Client: My target is a CRISPR-associated protein, or possibly one domain of it: MNRMILIFSHILTDIQIQDAKANLGVDEFIYLPKDLQEKWSLIPPDEKDITSITGEIKEWLEEVATRKDYILVQGDYGATYALVNFCRSRGFKAIYSTTSRRAREVKGEDGKIEITRVFEHVRYRDYY

The starting antibody Fv is: VH: QVHLQQSGAELLRPGTSVKMSCKASGYDFTVYDIGWTKQRPGHGLEWIGDIVPVRGRANYNEKFKGKATLTADKSSSTAYMQFSSLTSEDSAIYYCARENIQVISPDDNHYWGQGTSVTVSS VL: DIILTQDELSNPVTSGESVSISCRSSKSYDRGSAMKSLNWFLQRPGQSPQLLIYLASKRASGVSDRFSGSGSGTDFTLEISRVKAEDVGVYYCQQEYGTLLTFGGGTKLEIK

Predicted structure:
Amino acid sequence: MNRMILIFSHILTDIQIQDAKANLGVDEFIYLPKDLQEKWSLIPPDEKDITSITGEIKEWLEEVATRKDYILVQGDYGATYALVNFCRSRGFKAIYSTTSRRAREVKGEDGKIEITRVFEHVRYRDYY
Amino acid sequence: QVHLQQSGAELLRPGTSVKMSCKASGYDFTVYDIGWTKQRPGHGLEWIGDIVPVRGRANYNEKFKGKATLTADKSSSTAYMQFSSLTSEDSAIYYCARENIQVISPDDNHYWGQGTSVTVSS
Amino acid sequence: DIILTQDELSNPVTSGESVSISCRSSKSYDRGSAMKSLNWFLQRPGQSPQLLIYLASKRASGVSDRFSGSGSGTDFTLEISRVKAEDVGVYYCQQEYGTLLTFGGGTKLEIK
């Protein structure tokens, strides 16, 4: 069975977990260590240079990842680009969760139907 | 099976130090944090800190900074906690636990060691 | 700097009844973030703590569906239905926020 390493700021939804299990054979999900999770989740928008943050995550991946692992990379565009390039250079399987924007009907307190918008997971897709 | 085996009970004098161990098995030691928790007799649980084994990075409850030192040895899959300048207030059971509650599946739990009893007597 | 407050139960509980245990945090919790969790543990007499609930509402593996967690923001509740003798012990909430964890003071459950 496979592992999925999560370079990701959010808790996986039940749909994301079930899709990983059913279609990728994943049975273990591994988030970043707490200190790196905080750095990934809170990349400062006013920082010009994030190479120290991405460098620490690359070092961690060198220590813990294997080429059999799926590596979910989603977050800041620049950081994601850097990590995906690193994964490509090491033969790691970088992927992302695709979503679709769906309308959902919710019954309000007054009994009326209200429309809200949510993003729902569709599939995992490789980064090329 | 995930298992955390802690070192045996310690009887110590005030002013000395102690280093206790937590040996992990049944999982990849490099991908999970190890946390340490204090419980004095008749008292609740008090988080001391944790360590990222592969990085050697520790996070501490401010109350225990300078008092506790957390380390890990990847080659033996063992985490260590050292307590310095012991007083009677340090008499407690000390637990190690595998953290990372965000790891959701499969069958993820906080796995706890059996505890190490430390008694500091004058 | 997170403070978790748990109220004491005023009386032992009758077997078969339901009980609610509260936990209030000085720091708001967002369920969607990978940096944050609100957890519940049971420590039975003479035993290590056992995880019951994580991420405020998800049951740990092997935990009876008599246990449920709810709440958001700063207010959280553990519900125990059809209380049994095996439920006796001290219940702790725990909050993870960034790199820090803290435990509540505990709530003792006794059965008469």
């Amino acid at each position: 069975m496979n592992r999925m390493i999560l370079i990701f700021s959010h808790i996986l939804t039940d749909i994301q977990i079930q899709d990983a299990k059913a279609n990728l054979g994943v049975d273990e999900f591994i988030y970043l260590p707490k200190d790196l999770q905080e750095k990934w989740s809170l990349i400062p928008p006013d920082e010009k240079d994030i190479t120290s943050i991405t460098g620490e995550i690359k070092e961690w991946l060198e220590e813990v990842a294997t080429r059999k692992d799926y590596i979910l990379v989603q977050g800041d565009y620049g950081a994601t680009y850097a990590l995906v390039n690193f994964c490509r250079s090491r033969g790691f399987k970088a992927i992302y969760s695709t979503t679709s924007r769906r309308a959902r009907e919710v019954k309000g307190e007054d009994g009326k139907i209200e429309i809200t918008r949510v993003f729902e997971h569709v599939r995992y897709r490789d980064y090329y | 099976q995930v298992h955390l085996q802690q070192s045996g009970a310690e009887l110590l004098r005030p002013g000395t130090s102690v280093k206790m161990s937590c040996k992990a098995s049944g999982y990849d030691f490099t991908v999970y944090d190890i946390g340490w928790t204090k419980q004095r007799p008749g008292h609740g649980l008090e988080w001391i800190g944790d360590i990222v084994p592969v990085r050697g990075r520790a996070n501490y409850n401010e109350k225990f900074k300078g008092k506790a030192t957390l380390t890990a040895d990847k080659s033996s899959s063992t985490a260590y906690m050292q307590f310095s300048s012991l007083t009677s207030e340090d008499s407690a059971i000390y637990y190690c636990a595998r953290e990372n509650i965000q790891v959701i599946s499969p069958d993820d739990n906080h796995y706890w060691g059996q505890g190490t009893s430390v008694t500091v007597s004058s | 700097d997170i403070i978790l407050t748990q109220d004491e139960l005023s009386n032992p509980v009758t077997s078969g009844e339901s009980v609610s245990i509260s936990c209030r945090s000085s720091k708001s919790y967002d369920r969607g973030s990978a940096m944050k969790s609100l957890n519940w543990f049971l420590q039975r007499p003479g035993q290590s703590p056992q995880l019951l609930i994580y991420l405020a509402s998800k049951r740990a593996s092997g935990v009876s569906d008599r246990f449920s967690g709810s709440g958001s923001g700063t207010d959280f509740t553990l519900e125990i239905s059809r209380v049994k003798a095996e439920d006796v012990g001290v219940y702790y909430c725990q909050q993870e926020y960034g790199t820090l964890l803290t435990f509540g003071g505990g709530t003792k459950l006794e059965i008469k």

How does it sit?

Consultant: The structures and binding effects I describe are plausible, but they are only predictions. Numbering runs sequentially along each chain, and binder residues are marked heavy or light.

Heavy D50 and E99 form salt bridges with target K34. Heavy R55 pairs with target D35 and E56 and lies against L36 and W60, while heavy D28 and Y32 reach target R3 and E28. In CDR-L1, light G32 and A34 make backbone hydrogen bonds with target I11 and S9, and light M35 rests on the helix bearing Q37, E38, S41 and L42.

Client: Which direction does binding move with heavy V54F + light M35Q?

Consultant: Downward, in the prediction. The phenylalanine trades target V64 for E59 and W60, and the polar glutamine gives up methionine's hold on the helix. The pose shifts, and heavy R55 loses target D35. Either substitution could be responsible, and the starting design remains the parent.

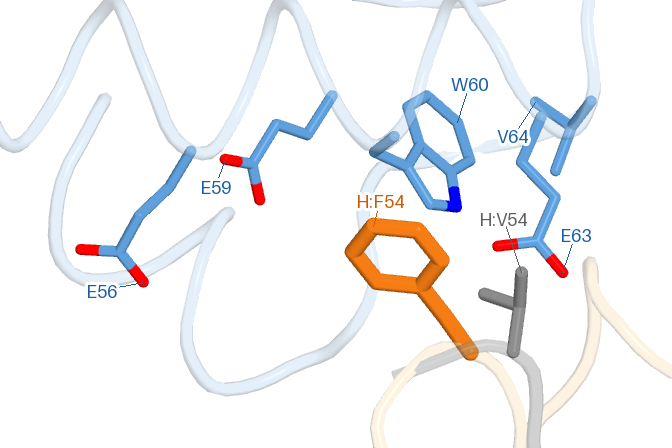
Heavy V54F near target W60, E63 and V64, with the old side chain gray, the new one orange and target residues blue. Only one of the repeated predictions is pictured each time, with dashes for its possible hydrogen bonds; only those that persist from model to model count as bonds in the text.

Client: Does heavy V52S increase binding, decrease it or leave it unchanged?

Consultant: Predicted binding increases. Serine touches target P33 just as valine does, and heavy I104 replaces heavy V103 against target F29. A small polar group may suit this spot near target D35, though the contacts offer no clear cause. This candidate becomes the parent.

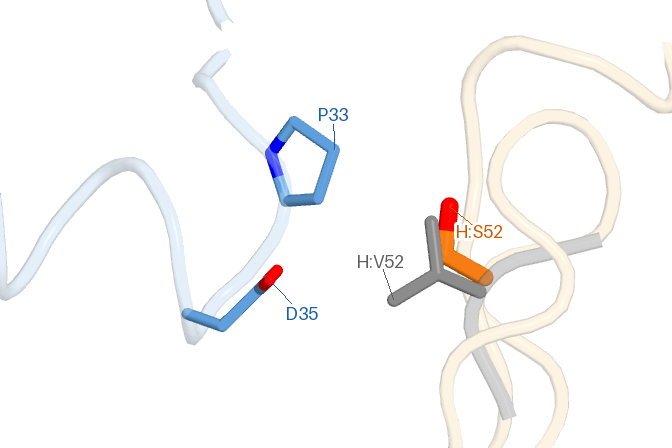
Heavy V52S beside target P33 and D35.

Client: Does light A34G favour binding or disfavour it?

Consultant: The model disfavours it. In this parent, alanine lies against target H10, whereas glycine only grazes I11. Removing the methyl group probably costs packing and loosens the loop.

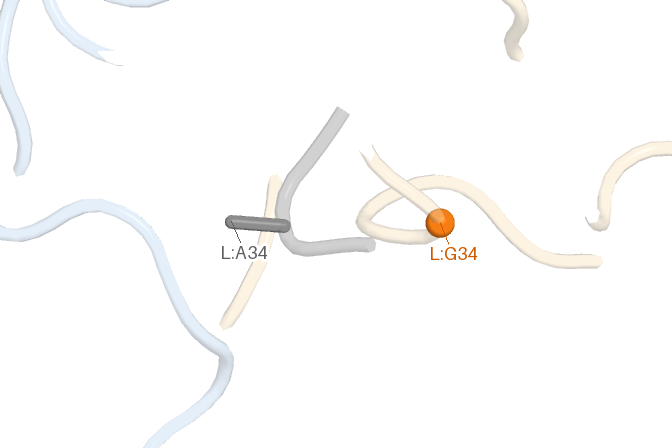
Light A34G, with the old binder laid onto the new pose and no target residue close enough to draw.

Client: Could heavy T30N + light L101T boost affinity?

Consultant: Yes, a boost is predicted. Heavy position 30 skims target V64 either way, but threonine hydrogen-bonds to target K34, which leucine hardly reaches. Light G32 also regains its backbone bond to target I11. A hydroxyl suits a lysine partner, though the substitutions aren't separated, and both enter the parent.

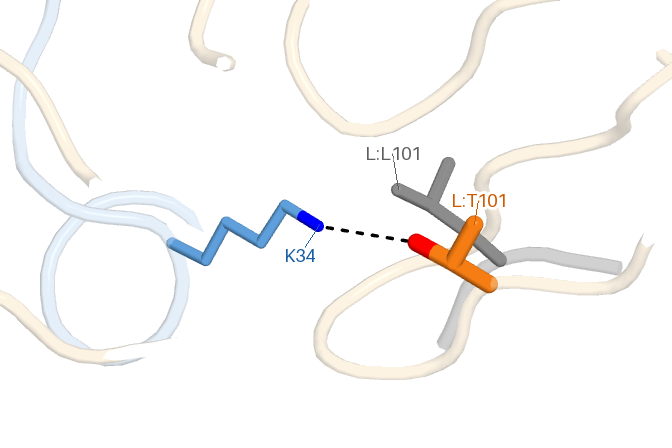
Light L101T beside target K34.

Client: If we make heavy V103I + light T101Y, do we lose affinity?

Consultant: Yes, predicted affinity falls. Neither residue at heavy 103 engages the target steadily. Tyrosine leans on target K34 without threonine's hydrogen bond, and light A34 loses target Y31 and Q37. The ring may be too large here, so the parent stands.

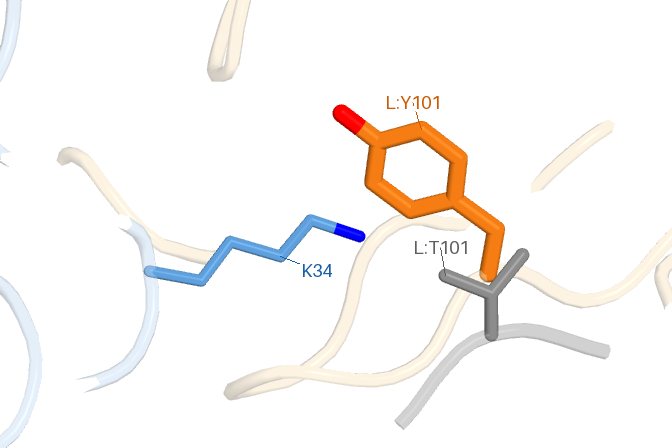
Light T101Y beside target K34.

Client: Which way does binding move with light A34I?

Consultant: Nowhere much; the prediction stays about flat. Isoleucine keeps alanine's packing on target S9, H10, Y31 and Q37, but the backbone bond to S9 goes, and light M35 slips off target S41 and L42. The extra bulk seems tolerated without adding anything, and alanine stays.

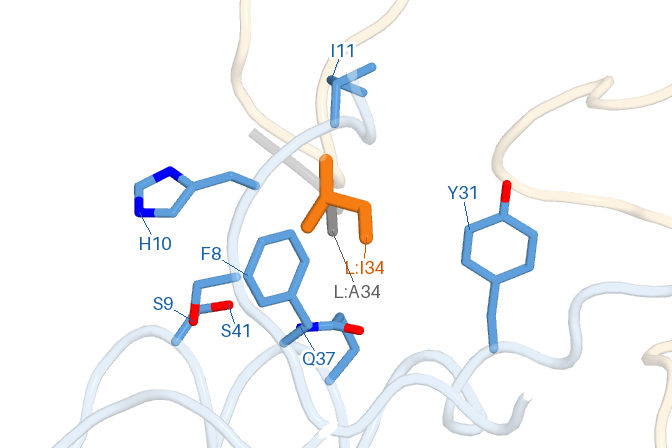
Light A34I among target S9, H10, Y31 and Q37.

Client: How would you classify the effect of heavy D50S + heavy D107G?

Consultant: Essentially unchanged, as modelled. Serine gives up the salt bridge to target K34, and heavy 107 has no stable contact before or after. That bridge appears dispensable here, perhaps because other residues also hold the lysine. Neither substitution is kept.

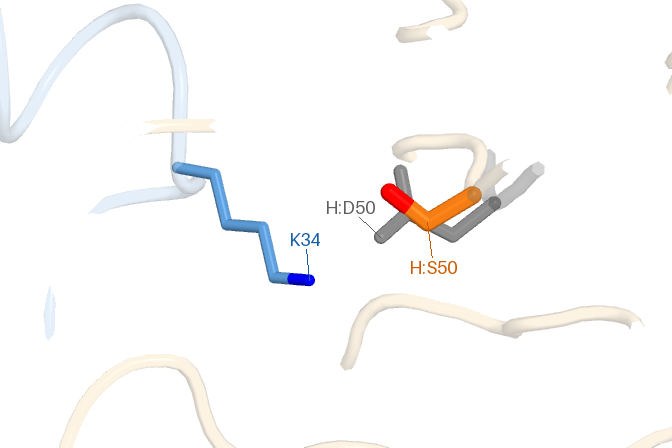
Heavy D50S beside target K34.

Client: Is heavy V54F + light A34G favourable or unfavourable?

Consultant: Unfavourable, by prediction. Glycine loses alanine's backbone bond and all its packing. Phenylalanine leaves target V64 and spreads over L36, E59 and W60, while the pose shifts and heavy R55 loses target D35 and L36. The ring may crowd the arginine, although glycine alone already hurts an earlier parent.

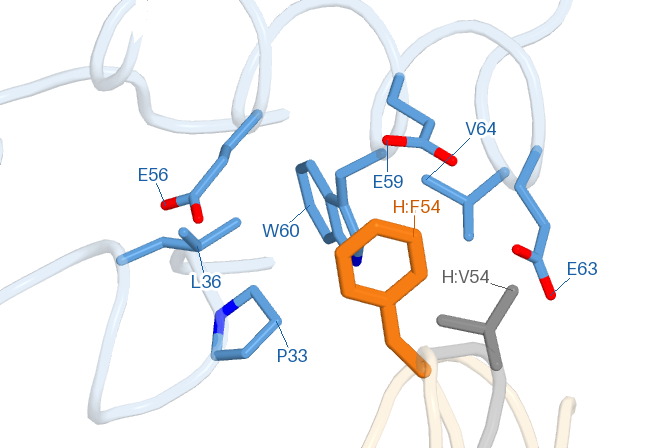
Heavy V54F among target L36, E59, W60, E63 and V64.

Client: Could heavy S52V + light A34G strengthen binding?

Consultant: No, it is predicted to reduce binding sharply. Valine sits more closely on target P33 than serine, but glycine again loses its contacts, and light G32 loses its bond to target I11. Valine and glycine each fare worse in the earlier single comparisons, so their costs plausibly add up.

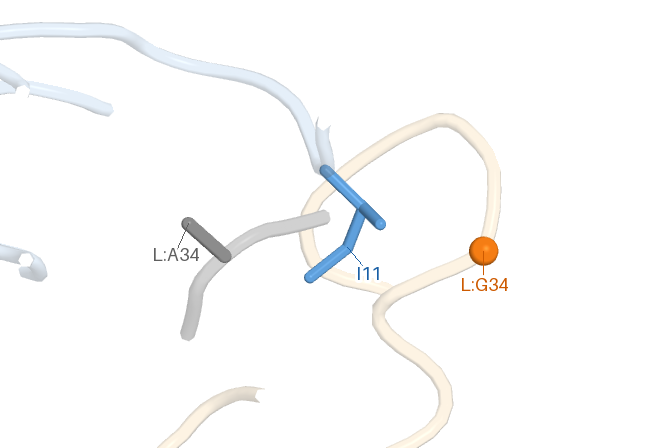
Light A34G near target I11, with the old binder laid onto the new pose.

Client: Do we lose affinity with heavy N30V + light A34Y?

Consultant: Yes, computed affinity drops. Valine makes firmer contact with target V64. Tyrosine, however, abandons alanine's site for target E38, S41 and L42, and light M35 loses the latter two. I suspect the ring outgrows the site and displaces its neighbour, though valine's share is unknown.

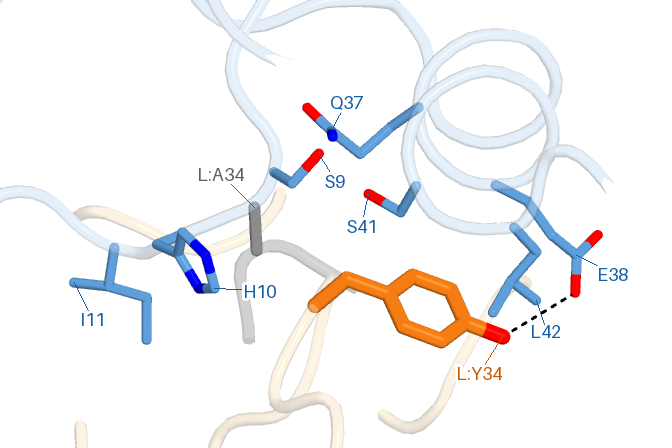
Light A34Y with target S9, H10, E38, S41 and L42.

Client: Where does heavy R55Y take binding?

Consultant: Steeply downward, in the model. Arginine lays its long chain against target P33, L36 and W60 and pairs its charged tip with D35 and E56. Tyrosine keeps none of this, the pose shifts, and even the CDR-L1 backbone bonds disappear. The arginine looks like an anchor for the whole interface.

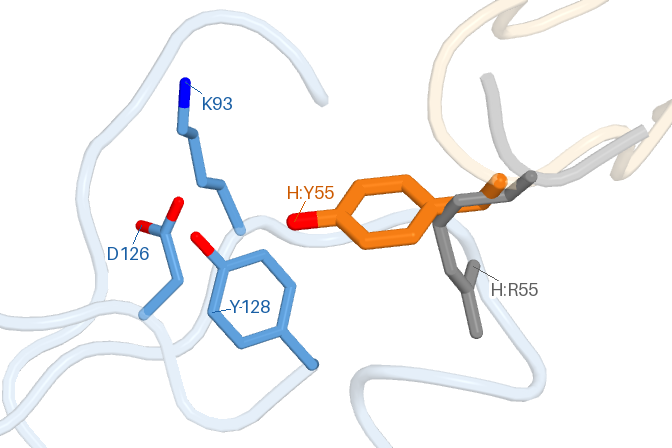
Heavy R55Y near target K93, D126 and Y128, with the old binder laid onto the new pose.

Client: Is binding increased, decreased or unchanged with heavy D28F + light T99N?

Consultant: Greatly decreased, the prediction says. Phenylalanine exchanges a salt bridge with target R3 for contact with V64. Asparagine hydrogen-bonds to target E38 but gives up threonine's packing on K34 and D35. The new contacts apparently fail to replace the old, and either loss could dominate.

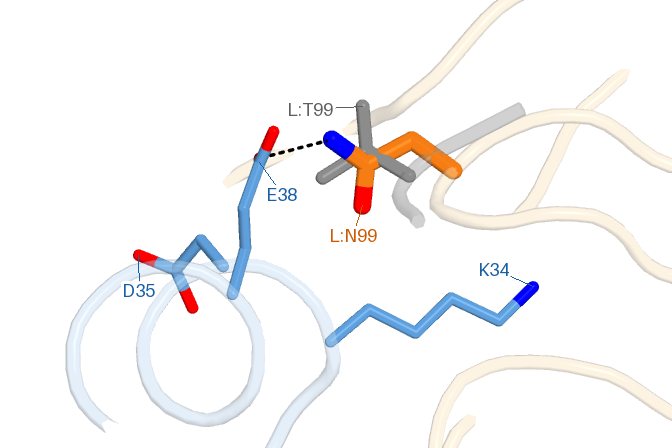
Light T99N near target K34, D35 and E38.

Client: Does heavy Y32F + light T99D work for binding or against it?

Consultant: Heavily against it, as computed. Without tyrosine's hydroxyl, the hydrogen bond to target E28 goes. Aspartate loses threonine's contacts, perhaps because target D35 and E38 repel it. Both candidates that replace light T99 fare badly, but each also removes a polar heavy-chain contact.

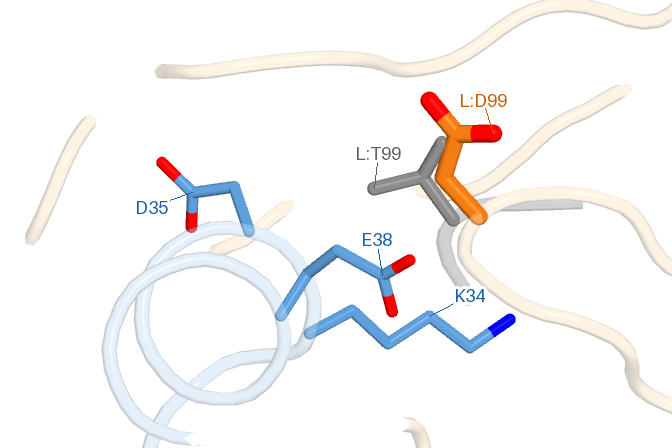
Light T99D near target K34, D35 and E38.

Client: Could heavy N59W + heavy V103L raise affinity?

Consultant: Yes, modelled affinity rises. Tryptophan lays a broad face against target K34 and D35, which asparagine only brushes, while heavy 103 still makes no lasting contact. Light E96 gains a salt bridge to target K34 and heavy D33 meets target P33, though heavy R55 loses target E56. Tryptophan is the more obvious contributor, without being isolated, and the new parent carries both.

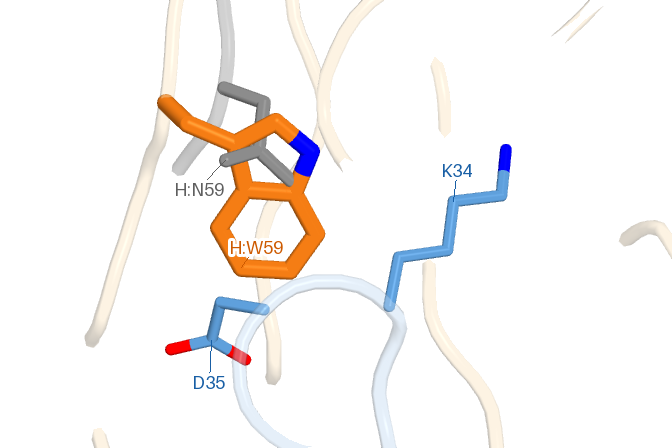
Heavy N59W beside target K34 and D35.

Client: If we make heavy D50M, does affinity suffer?

Consultant: Yes, it is expected to fall. Methionine touches target K34 without a salt bridge, and heavy W59 loses that lysine. Since serine is tolerated in an earlier candidate, crowding may matter more than the missing charge. Aspartate stays.

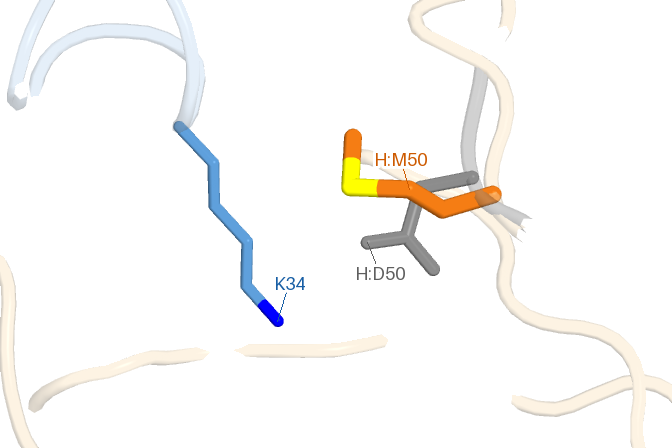
Heavy D50M beside target K34.

Client: Which direction does binding go with heavy W59N + light M35P?

Consultant: Far downward, by prediction. Asparagine surrenders tryptophan's cover of target K34 and D35, and heavy D33 loses its bond to the target K34 backbone. Proline leaves target E38, S41 and L42 for I11, probably lacking methionine's reach and constraining the loop. Both changes could contribute.

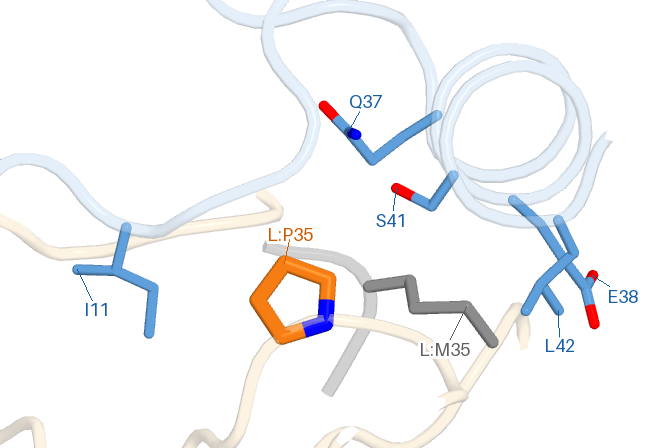
Light M35P with target I11, E38, S41 and L42.

Client: How do you classify heavy R55M + heavy I101W?

Consultant: As a large predicted decrease. Methionine retains arginine's packing on target L36 and W60 but cannot pair with D35. Tryptophan moves from isoleucine's place on target I11 and Y31 to K34 and Q37, and heavy Q102 loses target I11 and L12. This fits a need for charge at heavy 55, although the disturbed CDR-H3 could matter as much.

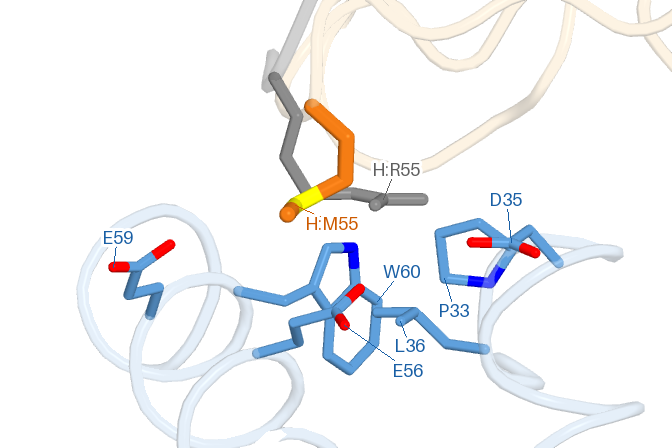
Heavy R55M near target D35, L36 and W60.

Client: Which design comes out best overall?

Consultant: The one carrying heavy T30N + V52S + N59W + V103L and light L101T. It is predicted to bind far better than the start, with a confidently modelled interface: VH: QVHLQQSGAELLRPGTSVKMSCKASGYDFNVYDIGWTKQRPGHGLEWIGDISPVRGRAWYNEKFKGKATLTADKSSSTAYMQFSSLTSEDSAIYYCARENIQLISPDDNHYWGQGTSVTVSS VL: DIILTQDELSNPVTSGESVSISCRSSKSYDRGSAMKSLNWFLQRPGQSPQLLIYLASKRASGVSDRFSGSGSGTDFTLEISRVKAEDVGVYYCQQEYGTLTTFGGGTKLEIK

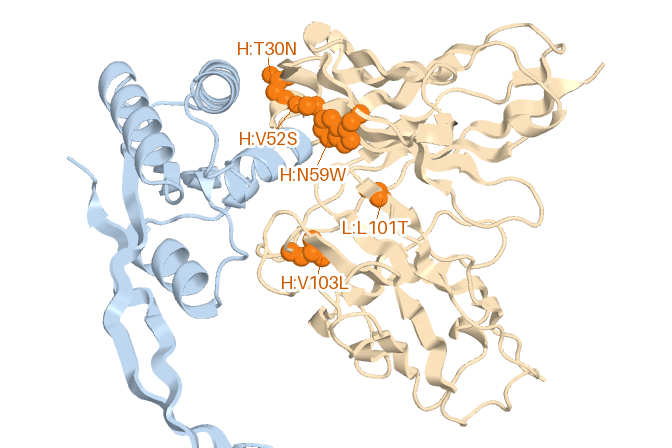
The final complex, with the target pale blue, the binder pale orange and side chains that differ from the start as orange spheres.

Client: What does this target want from a binder?

Consultant: The predictions favour a close fit around target P33 to L36. Heavy D50, heavy E99 and light E96 supply negative charge to target K34, with heavy W59 and light T99 packed alongside and a small serine at heavy 52. The clearest requirement is arginine at heavy 55, offering a positive tip to target D35 and a long chain to L36 and W60.

The second patch, around target S9 to I11 and Y31, suits a compact aliphatic residue at light 34 and isoleucine at heavy 101, with light M35 reaching the adjacent helix. Heavy D28 and Y32 seem worth keeping for target R3 and E28, although that evidence comes from paired substitutions.

The predictions argue against glycine at light 34, methionine at heavy 50 and tyrosine at heavy 55. Less certainly, they discourage shorter or polar replacements for light M35, asparagine or aspartate at light 99, and aromatic rings at heavy 54 and 101 or light 34 and 101, where added bulk tends to accompany lost contacts nearby.